Interviewer: What is the target?

Designer: A DUF7344 domain-containing protein from Natrialbaceae, possibly just one domain of it. The structures and outcomes here are computed predictions, not assay results.

Interviewer: The target sequence is: MIHTDSDSGPLSLDELFGLLAQRRRRYVLYELRDRDHVDVRELAVAIVARETNDPPDNVPEERIERVSIRLHHNDLPMLHDAKLLEYDERQGDVSASTYFELVEKYLEVAEEDEDGTSLS

The starting nanobody, numbered sequentially, is: QVQLVQSGGGLVQAGGSLRLSCAASVRISSVSLLGWYRQAPGKQRELVADILGDESPKYADSGKGRFTISRDNAKNTVYLQMNRLKPEDTAVYYCHALRVSDGFFSAWGQGTQVTVSS

Co-folded model of the target and the binder:
């Protein structure tokens, strides 16, 4: 169950799927599944690499910077407020939340369906 | 720790001008994004203007053509020049500095009140 009955401000199923509708937010959550703790730059590198099908070492710094800014201002605060991750906005540190397990099954299904060729 | 200290602001008649200043404790030439935001009573904080790296400044529609963001790297200061002020510009104004590479930080100034009387 995504919703926990004892918490104020529960995350509804509609809110959860609204967050997961954005590919970049799914990519953030995939990284946290595999790595309990990352910083904003590490996330941006991984996300750009997935978006372009490039090795992380080939990702241009300019794109990493732009994605980092977007993550900081939009995606990470949204996911933090939904309790899907913990974001220390002053340090740029991201870690899995205690509620992360509740969404893991949806991530597994989504990852299998990402373009059908997610291994490229 | 990064600190942003704001100055300027105050009460001004409609049609008047104000210049806001924001002095940083770090070199602003190394910052990824410098910006000004504002928050009116009962409203959410909104972007007014920002500078991304060395690119040309960008402005929200509400202040476009009336507001100018600039920076002085030698003084580690970012400015917001506000001309032809309207009562709708009344808000607390905040500066923001974000660096995402080579030592991450995100810092906000303490806020300064701007009040435009009709």
């Amino acid at each position: 169950m995504i919703h926990t009955d004892s918490d104020s401000g529960p995350l509804s199923l509609d809110e959860l799927f609204g967050l997961l509708a954005q590919r970049r937010r799914r990519y953030v959550l995939y990284e946290l599944r595999d790595r309990d703790h990352v910083d904003v730059r590490e996330l941006a590198v991984a996300i750009v690499a997935r978006e372009t099908n490039d090795p992380p070492d080939n990702v241009p710094e300019e794109r990493i910077e732009r994605v980092s800014i977007r993550l900081h201002h939009n995606d990470l605060p949204m996911l933090h407020d939904a309790k899907l991750l913990e974001y220390d906005e002053r340090q740029g540190d991201v870690s899995a939340s205690t509620y992360f397990e509740l969404v893991e099954k949806y991530l597994e299904v989504a990852e299998e369906d990402e373009d059908g060729t997610s291994l490229s | 720790q990064v600190q942003l200290v704001q100055s300027g602001g105050g009460l001004v008649q409609a049609g008047g001008s104000l210049r806001l200043s924001c002095a940083a404790s770090v070199r602003i030439s190394s910052v990824s994004l410098l910006g000004w935001y504002r928050q009116a009573p009962g409203k959410q904080r909104e972007l007014v203007a920002d500078i991304l790296g060395d690119e040309s400044p960008k402005y929200a529609d509400s202040g476009k053509g009336r507001f100018t963001i600039s920076r002085d790297n030698a003084k580690n200061t970012v400015y917001l020049q506000m001309n032809r002020l309207k009562p709708e510009d009344t808000a607390v104004y905040y500066c923001h500095a974000l660096r995402v590479s080579d030592g991450f930080f995100s810092a906000w100034g303490q806020g300064t009140q701007v009040t435009v009387s009709s």

Where is the site?

Designer: Mainly on a helical stretch of the target carrying E61, E65, S68, I69, H72 and H73, together with V40, R41 and the segment from Y87 to G92.

Interviewer: What does F104->R in the binder's CDR3 do?

Designer: It is predicted to destabilize the complex severely. F104 rests against target V40, H72 and R90 through G92, whereas the arginine variant has no reliable placement. A positive charge may suit this ring's position poorly.

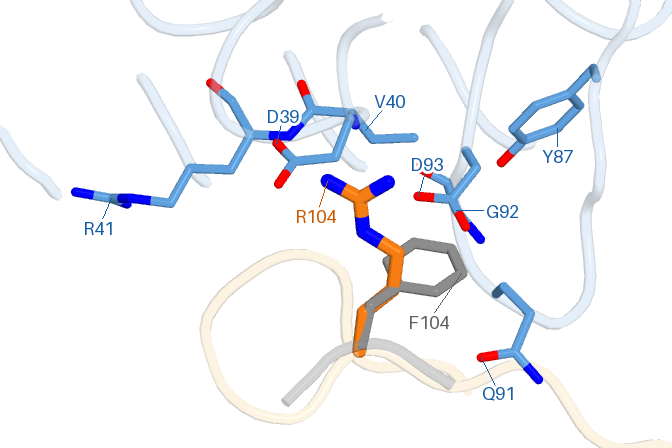
F104->R overlaid on the baseline pose near target V40, Y87 and Q91, with old side chains gray, new ones orange and target residues blue. Dashes in these pictures mark polar contacts in a single prediction; the text counts only contacts that most of the models share.

Interviewer: And S101->L, also in CDR3?

Designer: That swap is superior by the score and becomes the baseline. Serine's hydrogen bond to target E61 gives way to leucine packing against E61 and E65. Glutamates have nonpolar stems, and covering them probably outweighs the lost bond.

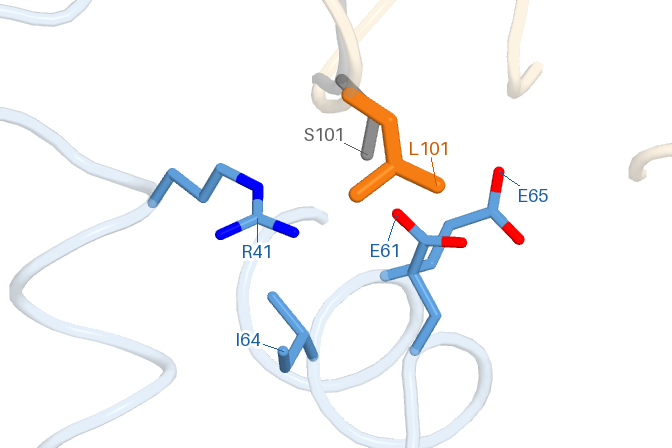
S101->L beside target E61 and E65.

Interviewer: What about L98->W in that loop?

Designer: By the score, it is far inferior. L98 touches target I69 and H72, but with tryptophan the binder's position is uncertain. The larger ring may not fit these surroundings.

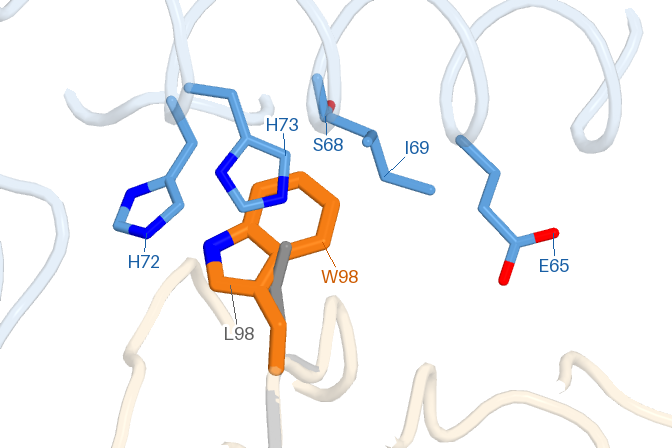
L98->W overlaid on the baseline pose near target I69 and H72.

Interviewer: Suppose L98->W comes with F104->Y?

Designer: The pair is predicted to destabilize the complex greatly. No dependable arrangement emerges, so adding a hydroxyl to the ring at 104 does not rescue the tryptophan.

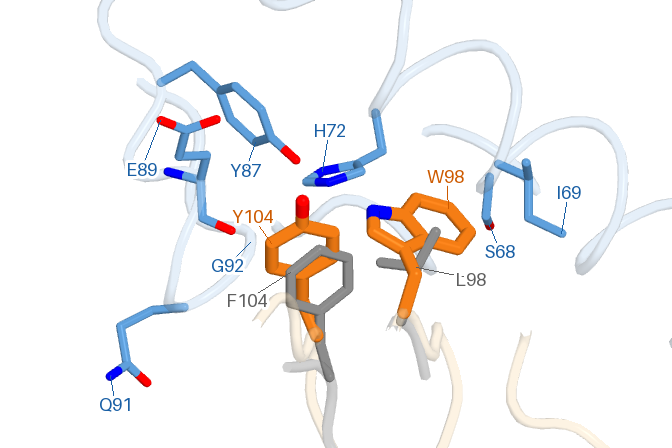
L98->W and F104->Y overlaid on the baseline pose near target H72 and Q91.

Interviewer: How about L52->N in CDR2, with L98->P and F104->W?

Designer: This variant is far inferior by the score. L52 only grazes target R66 and I69, but the other swaps alter established CDR3 contacts. Proline might distort that loop, though without a trustworthy structure the cause stays open.

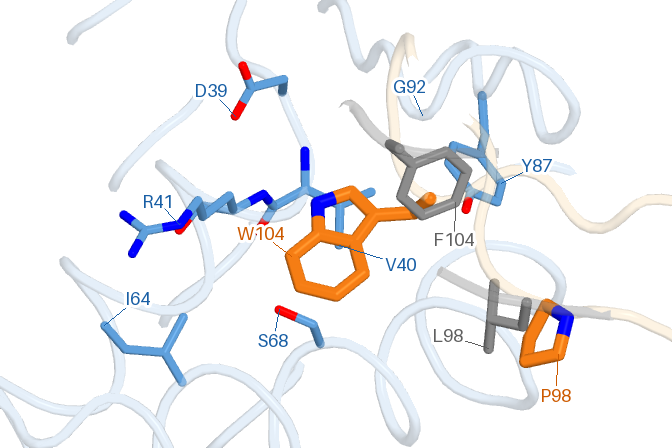
L98->P and F104->W overlaid on the baseline pose near target V40, S68 and Y87.

Interviewer: And D50->F and L52->I in CDR2, with L98->W?

Designer: Together they are predicted to stabilize the complex, and all carry forward. F50 brushes target H73, where aspartate made no lasting contact, and I52 sits against I69. W98 retains leucine's I69 and H72 contacts, reaches V40 and S68, and hydrogen-bonds to H72, while binder F104 leaves V40 and H72. Since tryptophan alone fares badly, it apparently depends on one or both CDR2 swaps.

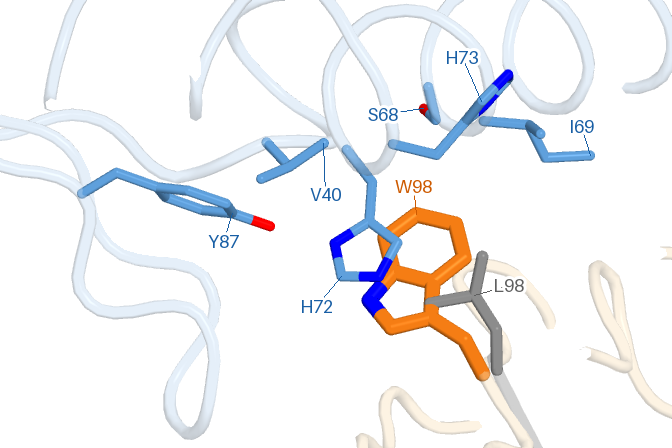
L98->W among target V40, S68, I69 and H72.

Interviewer: What follows from S32->Y in CDR1, plus L101->Q and S106->V in CDR3?

Designer: A large predicted destabilization, with no convincing docking. In the baseline, S32 hydrogen-bonds to target E65, L101 lies against E61 and E65, and S106 hydrogen-bonds to E89. Tyrosine could crowd the helix, glutamine is more polar, and valine lacks serine's hydroxyl; any could matter.

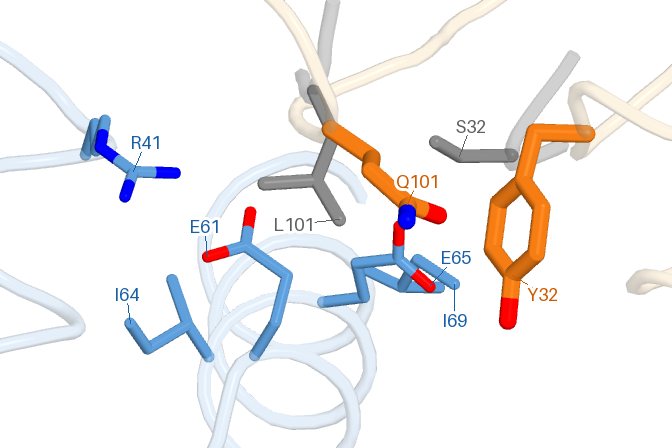
S32->Y and L101->Q near target E61, E65 and I69.

Interviewer: What about L101->Y alone?

Designer: The score rates it far inferior. Tyrosine keeps the E61 and E65 contacts, adds target I64 and hydrogen-bonds to R41. However, binder S32 loses its packing on E65, and S106 on R90. The ring may shift the binder, so extra local contact need not help.

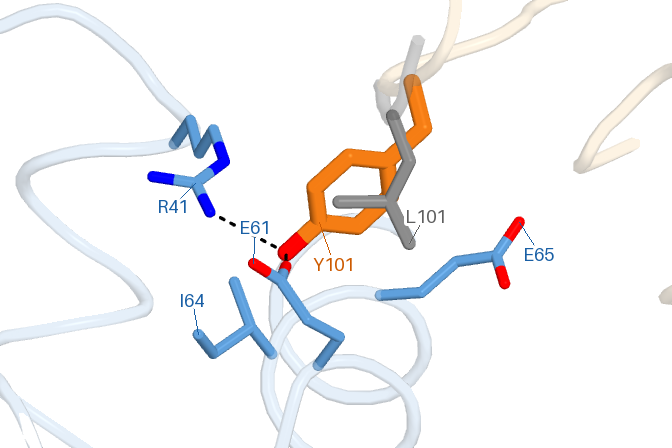
L101->Y beside target R41, E61, I64 and E65.

Interviewer: And F50->Y?

Designer: It is essentially level by the score, so F50 stays. Tyrosine leans more fully on target H73, but its hydroxyl brings no evident benefit.

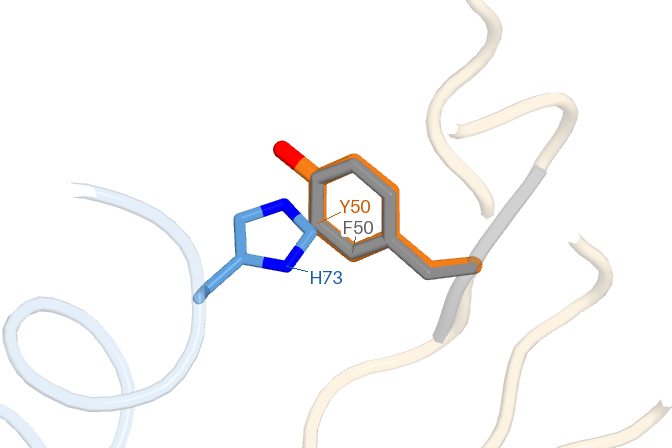
F50->Y next to target H73.

Interviewer: Consider L33->Q in CDR1, with H96->L and W98->S in CDR3.

Designer: These are predicted to destabilize the complex sharply, leaving its geometry unresolved. L33 only skims target H72, but H96 and W98 both hydrogen-bond to it. Losing those partners and the broad tryptophan ring is a plausible cause.

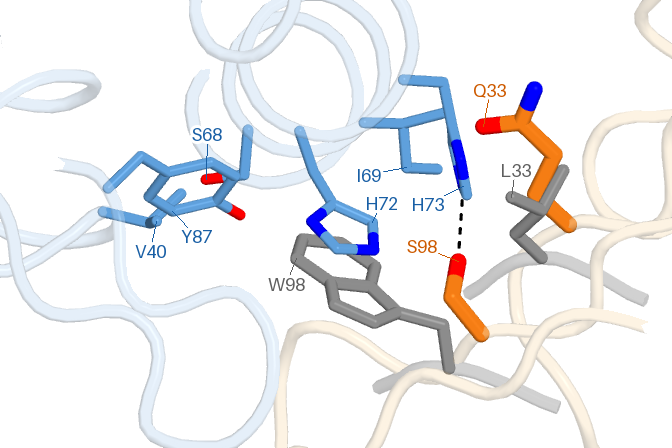
L33->Q and W98->S near target I69, H72 and H73.

Interviewer: How do I52->P and V100->I fare?

Designer: They are superior by the score and form the new baseline. P52 preserves the contact with target I69. In CDR3, the longer I100 adds V40 to valine's R41, E65 and S68 contacts, and binder L33 now meets H73. Fuller packing or a stiffer CDR2 could be responsible.

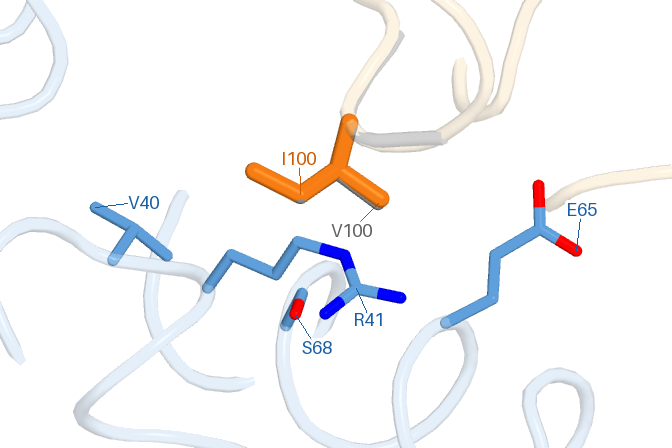
V100->I among target V40, R41, E65 and S68.

Interviewer: What happens with W98->Y and L101->F?

Designer: The complex is predicted to be strongly destabilized, and the binder finds no credible position. Tyrosine may not cover tryptophan's span from target V40 to H72, while phenylalanine puts a ring where leucine meets E65. Their effects cannot be separated.

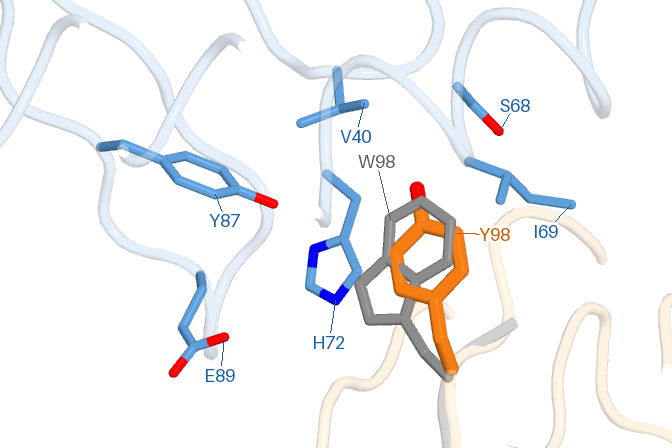
W98->Y near target V40, S68, I69 and H72.

Interviewer: And F50->S with H96->Y?

Designer: That combination is far inferior by the score. Serine hardly reaches target H73, which F50 packs against. Y96 keeps a hydrogen bond to H72 and adds one to E89, but framework W108 loses its hold on E89. The new bond may merely displace an existing one.

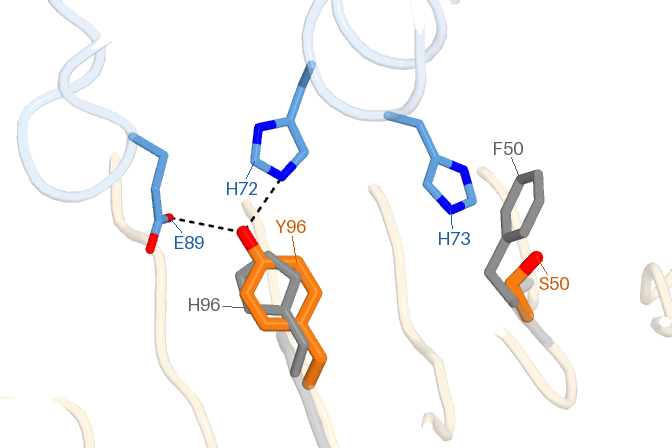
F50->S and H96->Y beside target H72, H73 and E89.

Interviewer: What of F50->Y, F104->L and S106->T together?

Designer: The prediction is heavy destabilization. Y50 gains a hydrogen bond to target H73, but L104 keeps only Q91 from phenylalanine's spread across R90 to G92. T106 bonds to E89's backbone and leaves R90. Because F50->Y was neutral earlier, the CDR3 swaps are the likelier cause.

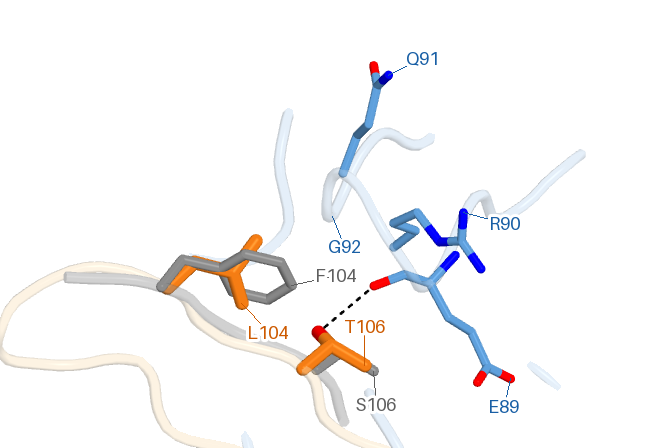
F104->L and S106->T against target E89, R90, Q91 and G92.

Interviewer: And F50->D with W98->V?

Designer: By the score, this variant is greatly inferior. Aspartate makes no steady contact, and valine touches only target H72, without tryptophan's hydrogen bond. Binder L33 and L47 also lose H73. Removing both rings seems to leave the helix poorly covered.

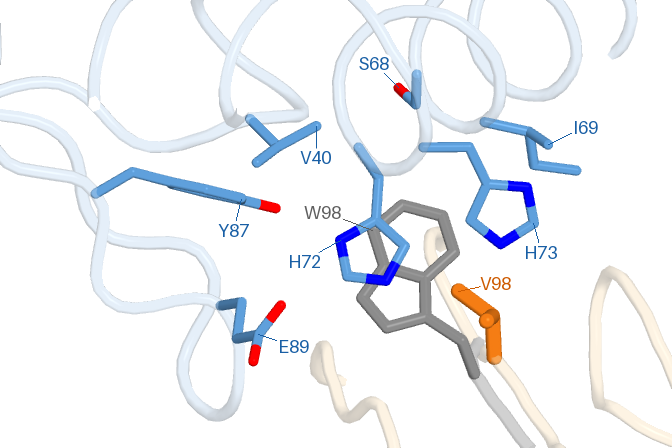
W98->V near target V40, S68, I69 and H72.

Interviewer: What about S32->N with I100->V?

Designer: They are predicted to destabilize the complex substantially. N32 still hydrogen-bonds to target E65 but loses I69, and V100 gives up V40 and E65. Even modest size changes here appear to loosen the fit.

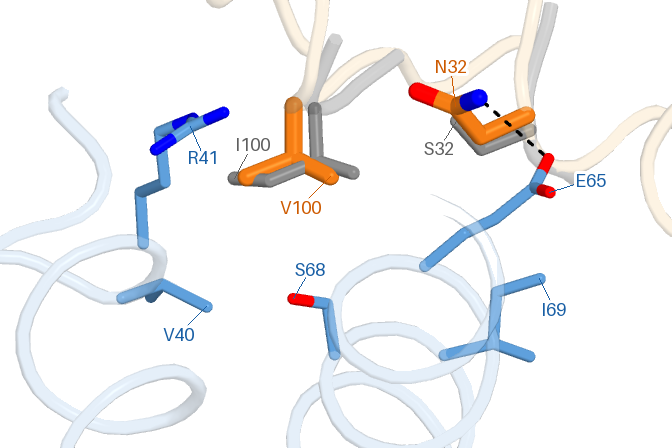
S32->N and I100->V near target V40, E65 and I69.

Interviewer: Which design comes out best overall?

Designer: The one carrying D50->F, L52->P, L98->W, V100->I and S101->L. It is far superior to the start by the score, with a confidently predicted interface.

Its sequence is: QVQLVQSGGGLVQAGGSLRLSCAASVRISSVSLLGWYRQAPGKQRELVAFIPGDESPKYADSGKGRFTISRDNAKNTVYLQMNRLKPEDTAVYYCHAWRILDGFFSAWGQGTQVTVSS

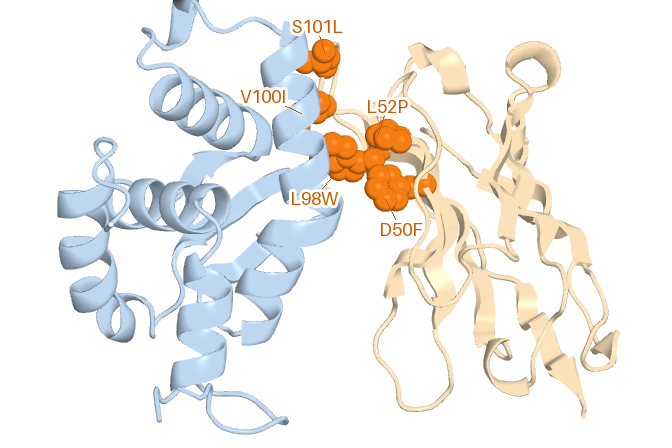
The final complex, with the target pale blue, the binder pale orange and side chains changed from the start as orange spheres.

Interviewer: What does this target want from a binder?

Designer: The predictions favor nonpolar cover along its helix, supported by hydrogen bonds. Binder W98 spans target V40, S68, I69 and H72, provided CDR2 suits it: an aromatic at 50 facing H73, and isoleucine or proline at 52 against I69. Aliphatic I100 and L101 cover E65, and F104 lies across R90 to G92. Binder S32, H96 and S106 hydrogen-bond to E65, H72 and E89 respectively, with W108 also holding E89.

The predictions argue against arginine at 104, tyrosine at 101, and tryptophan at 98 with the original CDR2. Shrinking the side chains at 50, 98, 100 or 104, or enlarging S32, also looks unfavorable, although that evidence comes from combined swaps.